User: The target is DndE, a DNA sulfur modification protein from Desulfovibrionaceae, and the binder is a nanobody.

Target: MEELTIQRIPFTKDADNKLRSLKARTGITPNILCRIGFCMSLELPTEPNDVSEAEKGREINRFTLFGEYESCFLAMLAIWKKKKGSTCSLDELLIRHMNRGATSIAQSIHLFK

Starting nanobody: QVQLQESGGGLVQPGGSLRLSCAASGLTSRSYVMSWYRQAPGKERELVATTTLPRDYIQYADSVKGRFTISRDNAKNTVSLQMNSLKPEDTAVYYCNLDKLGPDDDEQYWGQGTQVTVSS

Where is the site?

Expert: It spans the target's strand residues R8, F11 and R58 to N61, helical residues including K23, P30, N31 and R62 to T64, and loop residues including Q7 and T29. Numbering is sequential along each chain, without an antibody scheme. Nothing here is measured in a lab: structures and outcomes are all computed predictions.

User: What does the nanobody substitution Y57S do?

Expert: In CDR2, Y57 hydrogen-bonds to target R62 and rests against target F63. The mutant ranks lower, with no reliable pose. Serine is probably too small to replace the ring's packing.

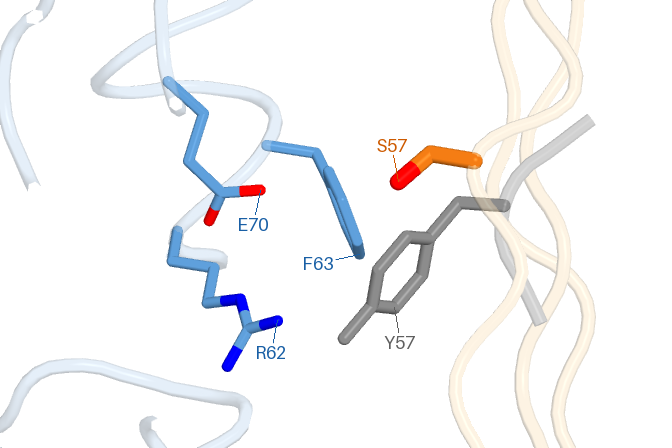
Y57S beside target R62, F63 and E70, with the old side chain gray, the new one orange and target residues blue. Throughout, dashed lines are the polar contacts of just the one model drawn; the text follows the consensus of the predictions, so the two can differ.

User: And T50V, N97R and P103E together?

Expert: T50 in CDR2 hydrogen-bonds to target Q7. In CDR3, N97 bonds to target R8, while P103 touches target T29 and pairs backbones with N31. Predicted binding is reduced and the pose is uncertain. Arginine might repel target R8, but no substitution is isolated.

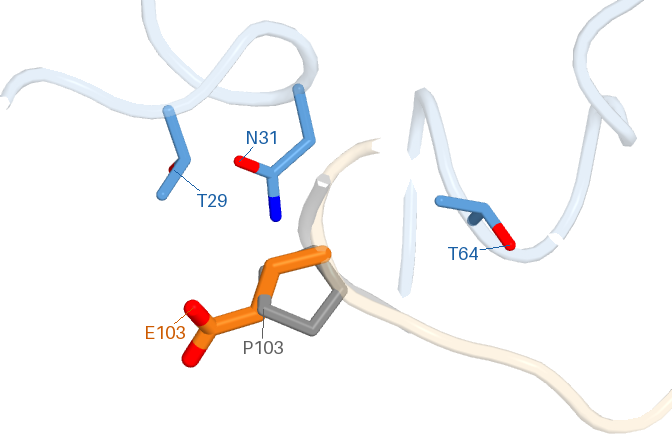
P103E near target T29, N31 and T64.

User: What about Y57L, D99Y and D106I?

Expert: Besides Y57, this changes two CDR3 aspartates: D99 forms a salt bridge with target R8 and bonds to N61, and D106 bonds to target T64 and the N61 backbone. The mutant ranks far lower, without a dependable pose. Bulky replacements may fit this polar patch poorly.

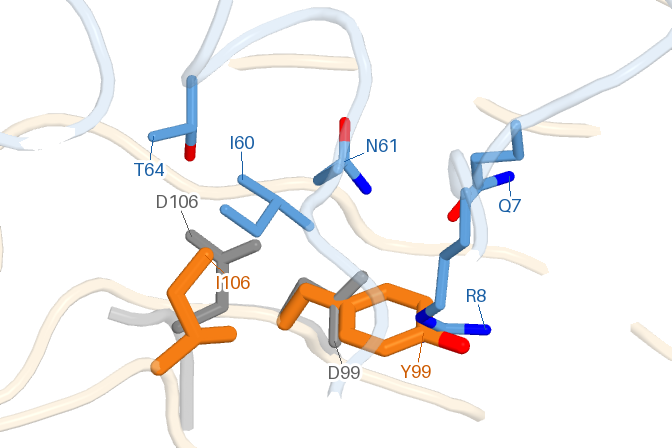
D106I and D99Y laid onto the earlier pose, near target R8, N61 and T64.

User: P103T alone?

Expert: The proline meets target T29 and N31. Predicted binding is essentially unchanged. The threonine makes no consistent target contact, so the contacts do not explain the tolerance.

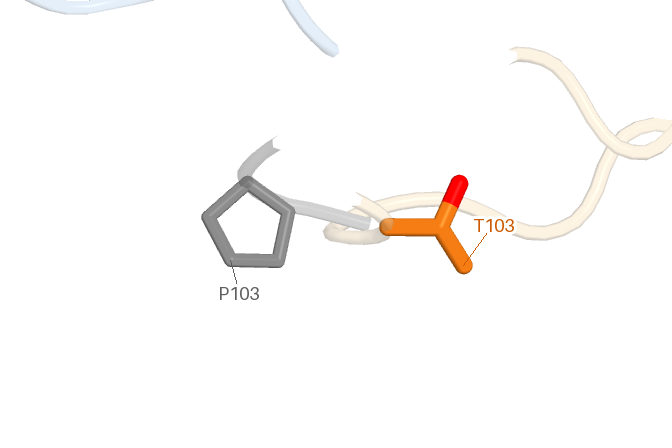
P103T with the old binder laid onto the new pose, and no target residue near enough to draw.

User: R55Y, L101P and D104S?

Expert: R55 in CDR2 touches target E68. In CDR3, L101 lies against target N61 and F63, while D104 forms a salt bridge with target K23, touches P30 and bonds through its backbone to R58. This is a far poorer predicted binder, with no settled pose. Lost charge pairing or a proline-distorted loop could be responsible.

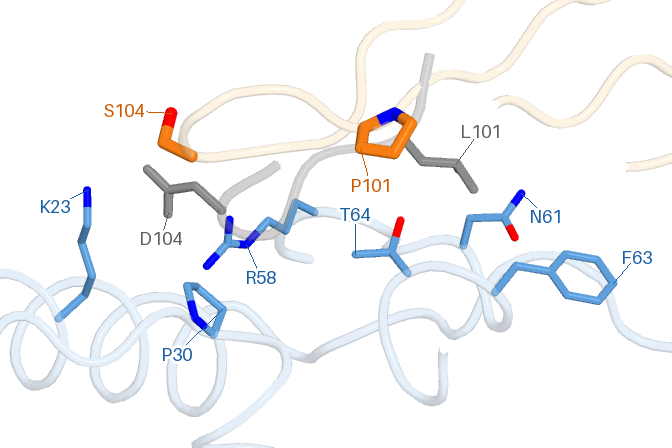
D104S and L101P laid onto the earlier pose, near target K23, P30, R58, N61 and F63.

User: D99Q, L101H and D106G?

Expert: All three original residues contact target N61. The combination is predicted to destabilize the complex greatly, and its placement is unclear. Weaker polar contacts, poorer packing and a looser loop may all contribute.

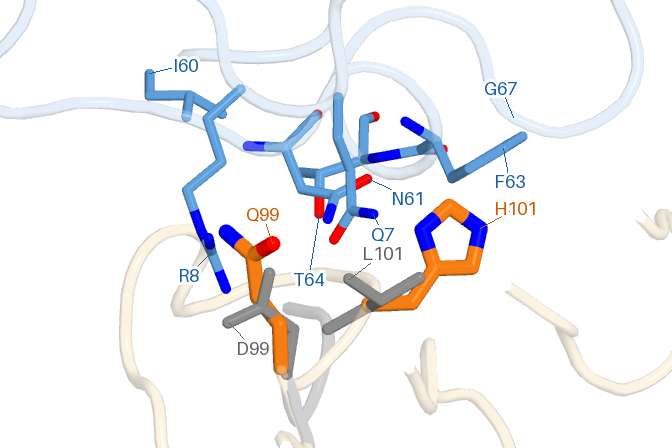
D99Q and L101H laid onto the earlier pose, near target R8, N61 and F63.

User: S35Y with D99F?

Expert: S35 in CDR1 hydrogen-bonds to target Q7, and D99 pairs with neighboring R8. The mutant ranks lower and lacks a trustworthy pose. Two rings may crowd a space suited to small polar groups.

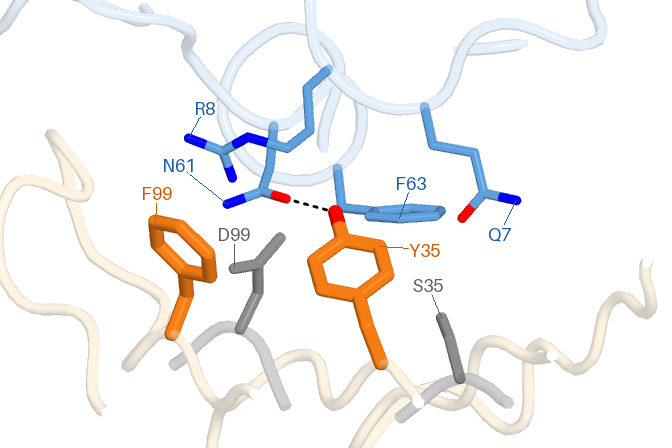
D99F and S35Y near target Q7, R8, N61 and F63.

User: N97S with G102S?

Expert: N97 bonds to target R8, and G102 in CDR3 only grazes target T64. Predicted binding is improved, and this replaces the start as the working design. S97 keeps its bond, S102 still grazes, and S35 loses its bond to target Q7, so the contacts leave the gain unexplained.

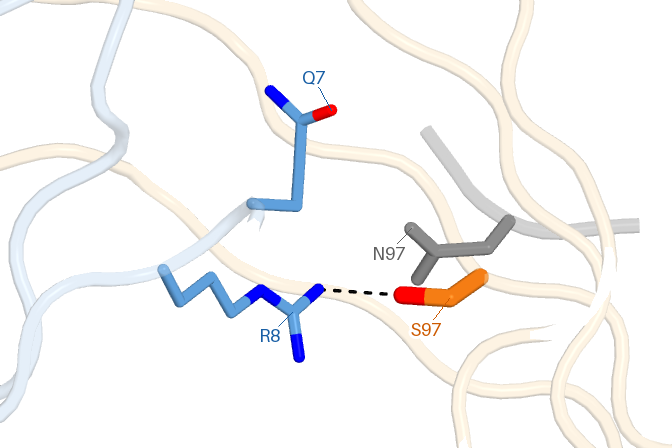
N97S beside target Q7 and R8.

User: K100E with D105W?

Expert: In CDR3, K100 has no regular partner, while D105 now forms salt bridges with target R20 and R58. The mutant ranks lower. E100 stays unengaged, and W105 spreads over target D16, L19, P30 and R58 to I60. Elsewhere, the S97 bond to target R8, L101 packing against target F63 and the D104 backbone bond to target R58 disappear. Those losses may outweigh the new packing, and either substitution could cause them.

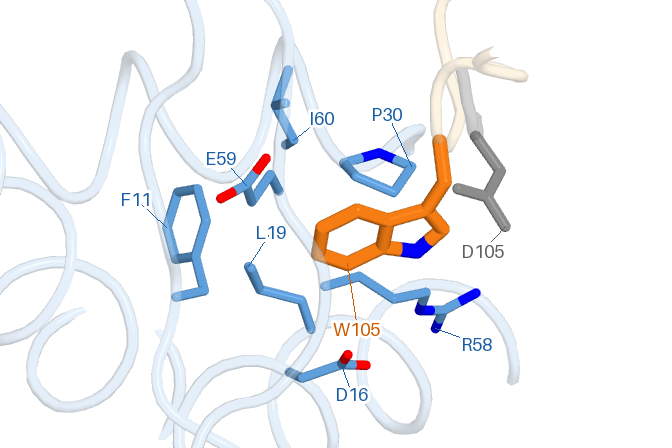
D105W among target F11, D16, L19, P30 and R58 to I60.

User: L101I, P103T and D105W?

Expert: L101 touches target N61 and F63, P103 meets target T29 and N31, and D105 pairs with the target arginines. This is a better predicted binder and becomes the working design. I101 stays against target F63, T103 keeps the backbone pairing, and W105 covers the same patch plus target F11. Y57 and Q59 release target R62, S97 releases target R8, and the K100 backbone gains a bond to target N61. Burying the ring plausibly helps, but the earlier tryptophan mutant ranks lower, so its companions matter.

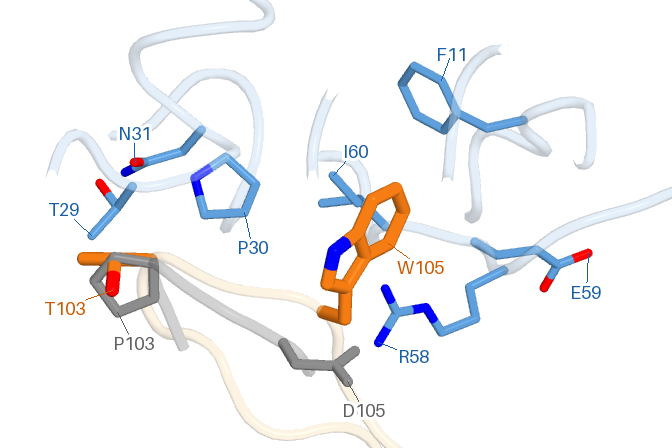
D105W and P103T near target F11, T29 to N31 and R58 to I60.

User: Q59M?

Expert: Q59 in CDR2 now hydrogen-bonds to target Q7. The mutant ranks about the same, so the working design stays. Methionine packs against that glutamine instead, suggesting the bond is dispensable.

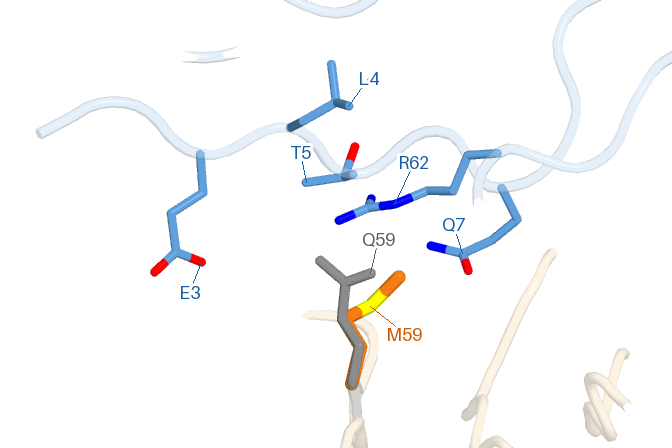
Q59M near target T5, Q7 and R62.

User: W105Y?

Expert: W105 covers the patch around target F11 and I60. Predicted binding is about unchanged, and tryptophan stays. Tyrosine loses target L19 and P30 but keeps the rest, while Y57 regains its bond to target R62. Either aromatic ring appears adequate.

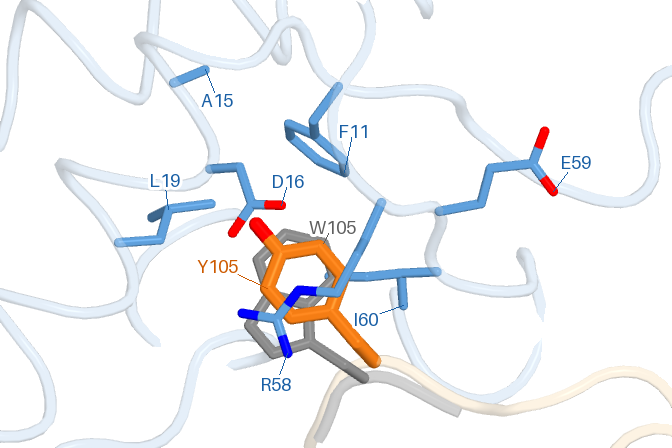
W105Y among target F11, D16, L19 and R58 to I60.

User: Y57G, D99R and T103P?

Expert: Y57 now bonds to target Q7 and touches F63, D99 pairs with target R8, and T103 meets target T29 and N31. The mutant ranks far lower, with no credible pose. Proline is tolerated earlier, so the missing ring and an arginine facing target R8 are likelier causes.

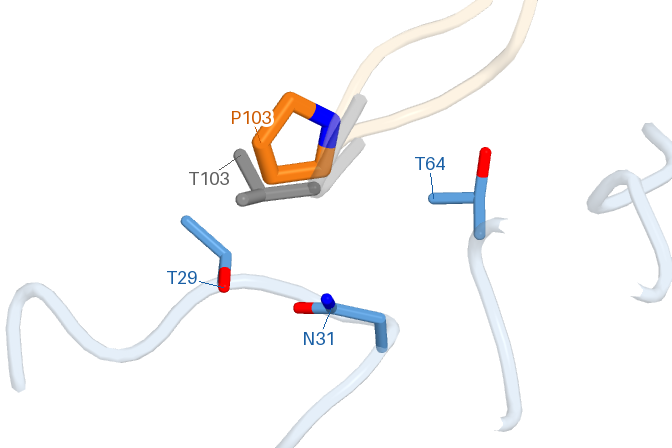
T103P near target T29, N31 and T64.

User: R55H, I101W and D106E?

Expert: R55 brushes target E68, I101 rests on target F63, and D106 now forms a salt bridge with target R8 and bonds to N61. Predicted binding is sharply reduced, and the pose is unresolved. The larger CDR3 side chains may crowd the interface.

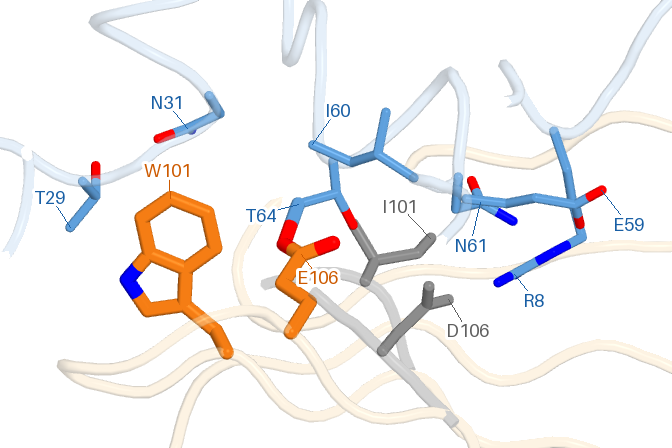
D106E and I101W near target R8, N31, N61 and T64.

User: Q59R?

Expert: This again replaces the glutamine bonded to target Q7. The ranking holds level, and the substitution is not kept. Arginine forms a salt bridge with target E3 and touches T5, apparently an even trade at a permissive position.

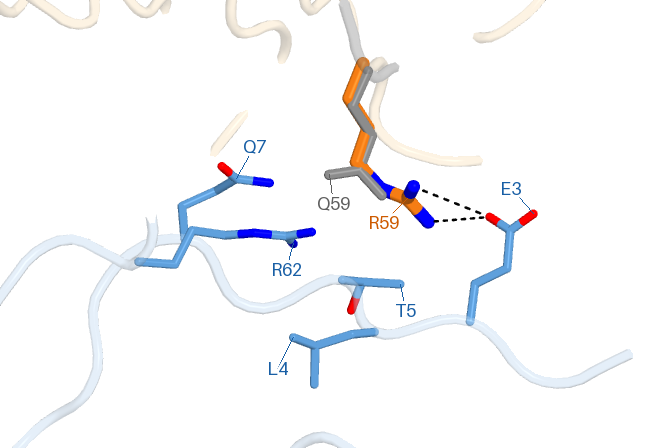
Q59R near target E3, T5 and Q7.

User: Y57M with T103N?

Expert: Y57 contacts target Q7 and F63, and T103 contacts target T29 and N31. This is a poorer predicted binder. N103 keeps its contacts and adds a bond to target N31, while M57 retains only target F63. Losing tyrosine is the likelier cost, given the Y57S result.

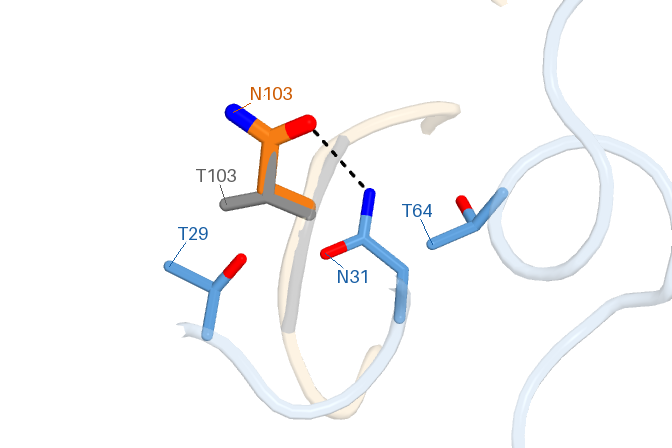
T103N near target T29, N31 and T64.

User: Y57I, I101L and T103D?

Expert: Y57 and I101 both touch target F63, and T103 pairs backbones with target N31. The mutant ranks far lower. I57 keeps the phenylalanine contact, L101 shifts to target N61, and D103 adds a bond to target N31. K100 and D106 lose their bonds to target N61, though D99 gains one. Weaker packing around target F63 may explain the drop.

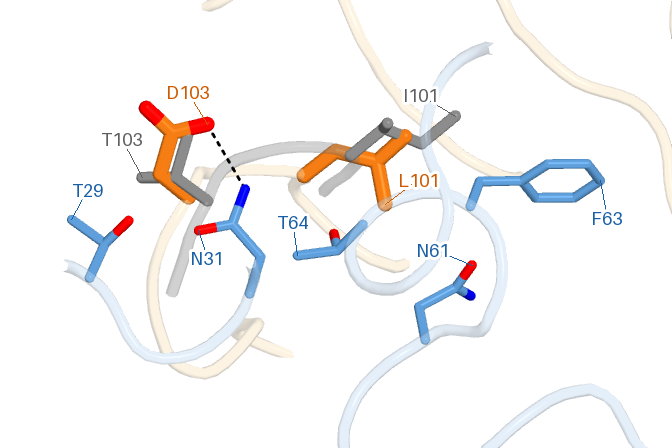
T103D and I101L near target T29, N31, N61 and F63.

User: T52A with D106Q?

Expert: T52 in CDR2 touches target F63, and D106 engages target R8 and N61. Predicted binding shows little change, and neither is kept. A52 preserves its contact, while Q106 only skims target R8, suggesting that this salt bridge is expendable.

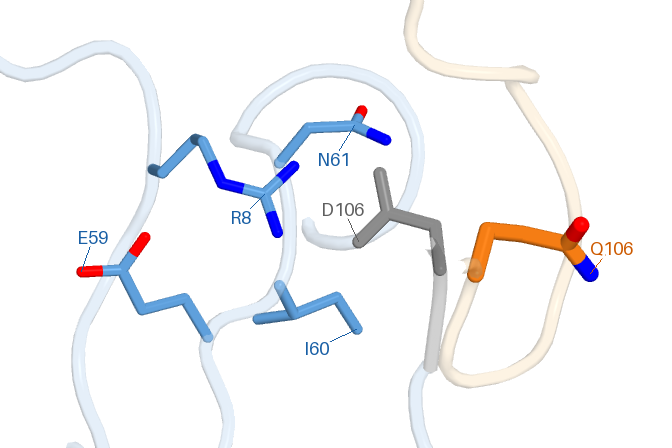
D106Q near target R8, E59, I60 and N61.

User: D106S?

Expert: The aspartate again starts out engaging target R8 and N61. This substitution is predicted to stabilize the complex and joins the working design. S106 pairs backbones with target E59 and bonds to the target N61 backbone, while D99 trades its salt bridge with target R8 for a bond to target N61. A small polar side chain probably lets the loop settle against the strand.

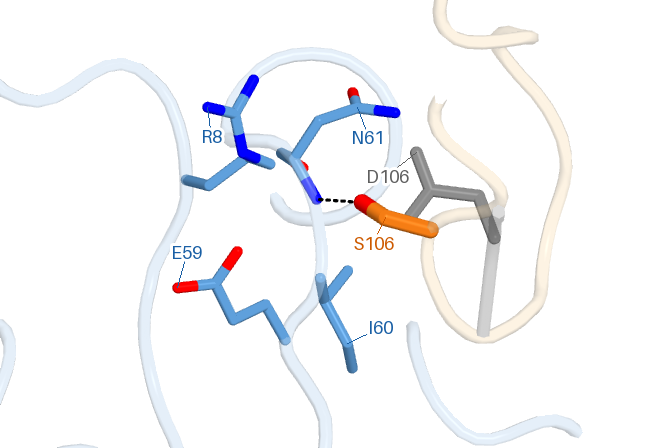
D106S near target R8, E59, I60 and N61.

User: Which design ranks highest?

Expert: The one carrying N97S, L101I, G102S, P103T, D105W and D106S. It ranks far higher than the start, with a confidently predicted interface.

Final nanobody: QVQLQESGGGLVQPGGSLRLSCAASGLTSRSYVMSWYRQAPGKERELVATTTLPRDYIQYADSVKGRFTISRDNAKNTVSLQMNSLKPEDTAVYYCSLDKISTDWSEQYWGQGTQVTVSS

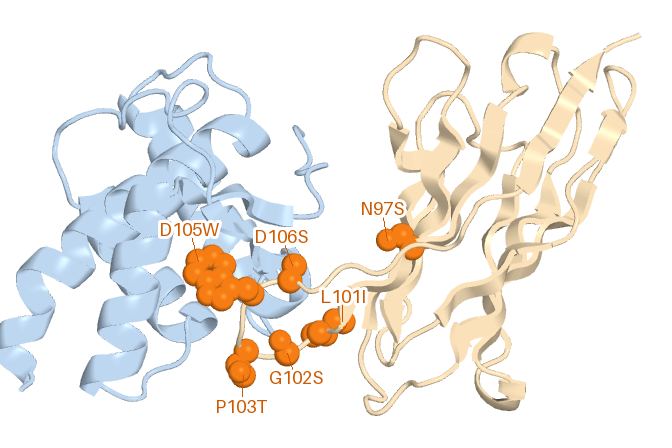
The final complex, with the target pale blue, the binder pale orange and side chains differing from the start as orange spheres.

User: What does this target want from a binder?

Expert: The predictions favor packing around target F63, with tyrosine at nanobody position 57 and a medium aliphatic residue at 101. They favor CDR3 lying along target E59 to N61, with serine at 106 and, in this loop context, tryptophan or tyrosine at 105 over target F11 and I60. Nanobody T103 pairs backbones with target N31 and D104 complements target K23, while Y37 and Q108 bond to target R8. Position 59 is permissive.

Avoid replacing nanobody Y57. Be wary of changing D99, or putting proline or a ring at 101, though that evidence comes only from combined substitutions. Extra contacts alone do not ensure better predicted binding.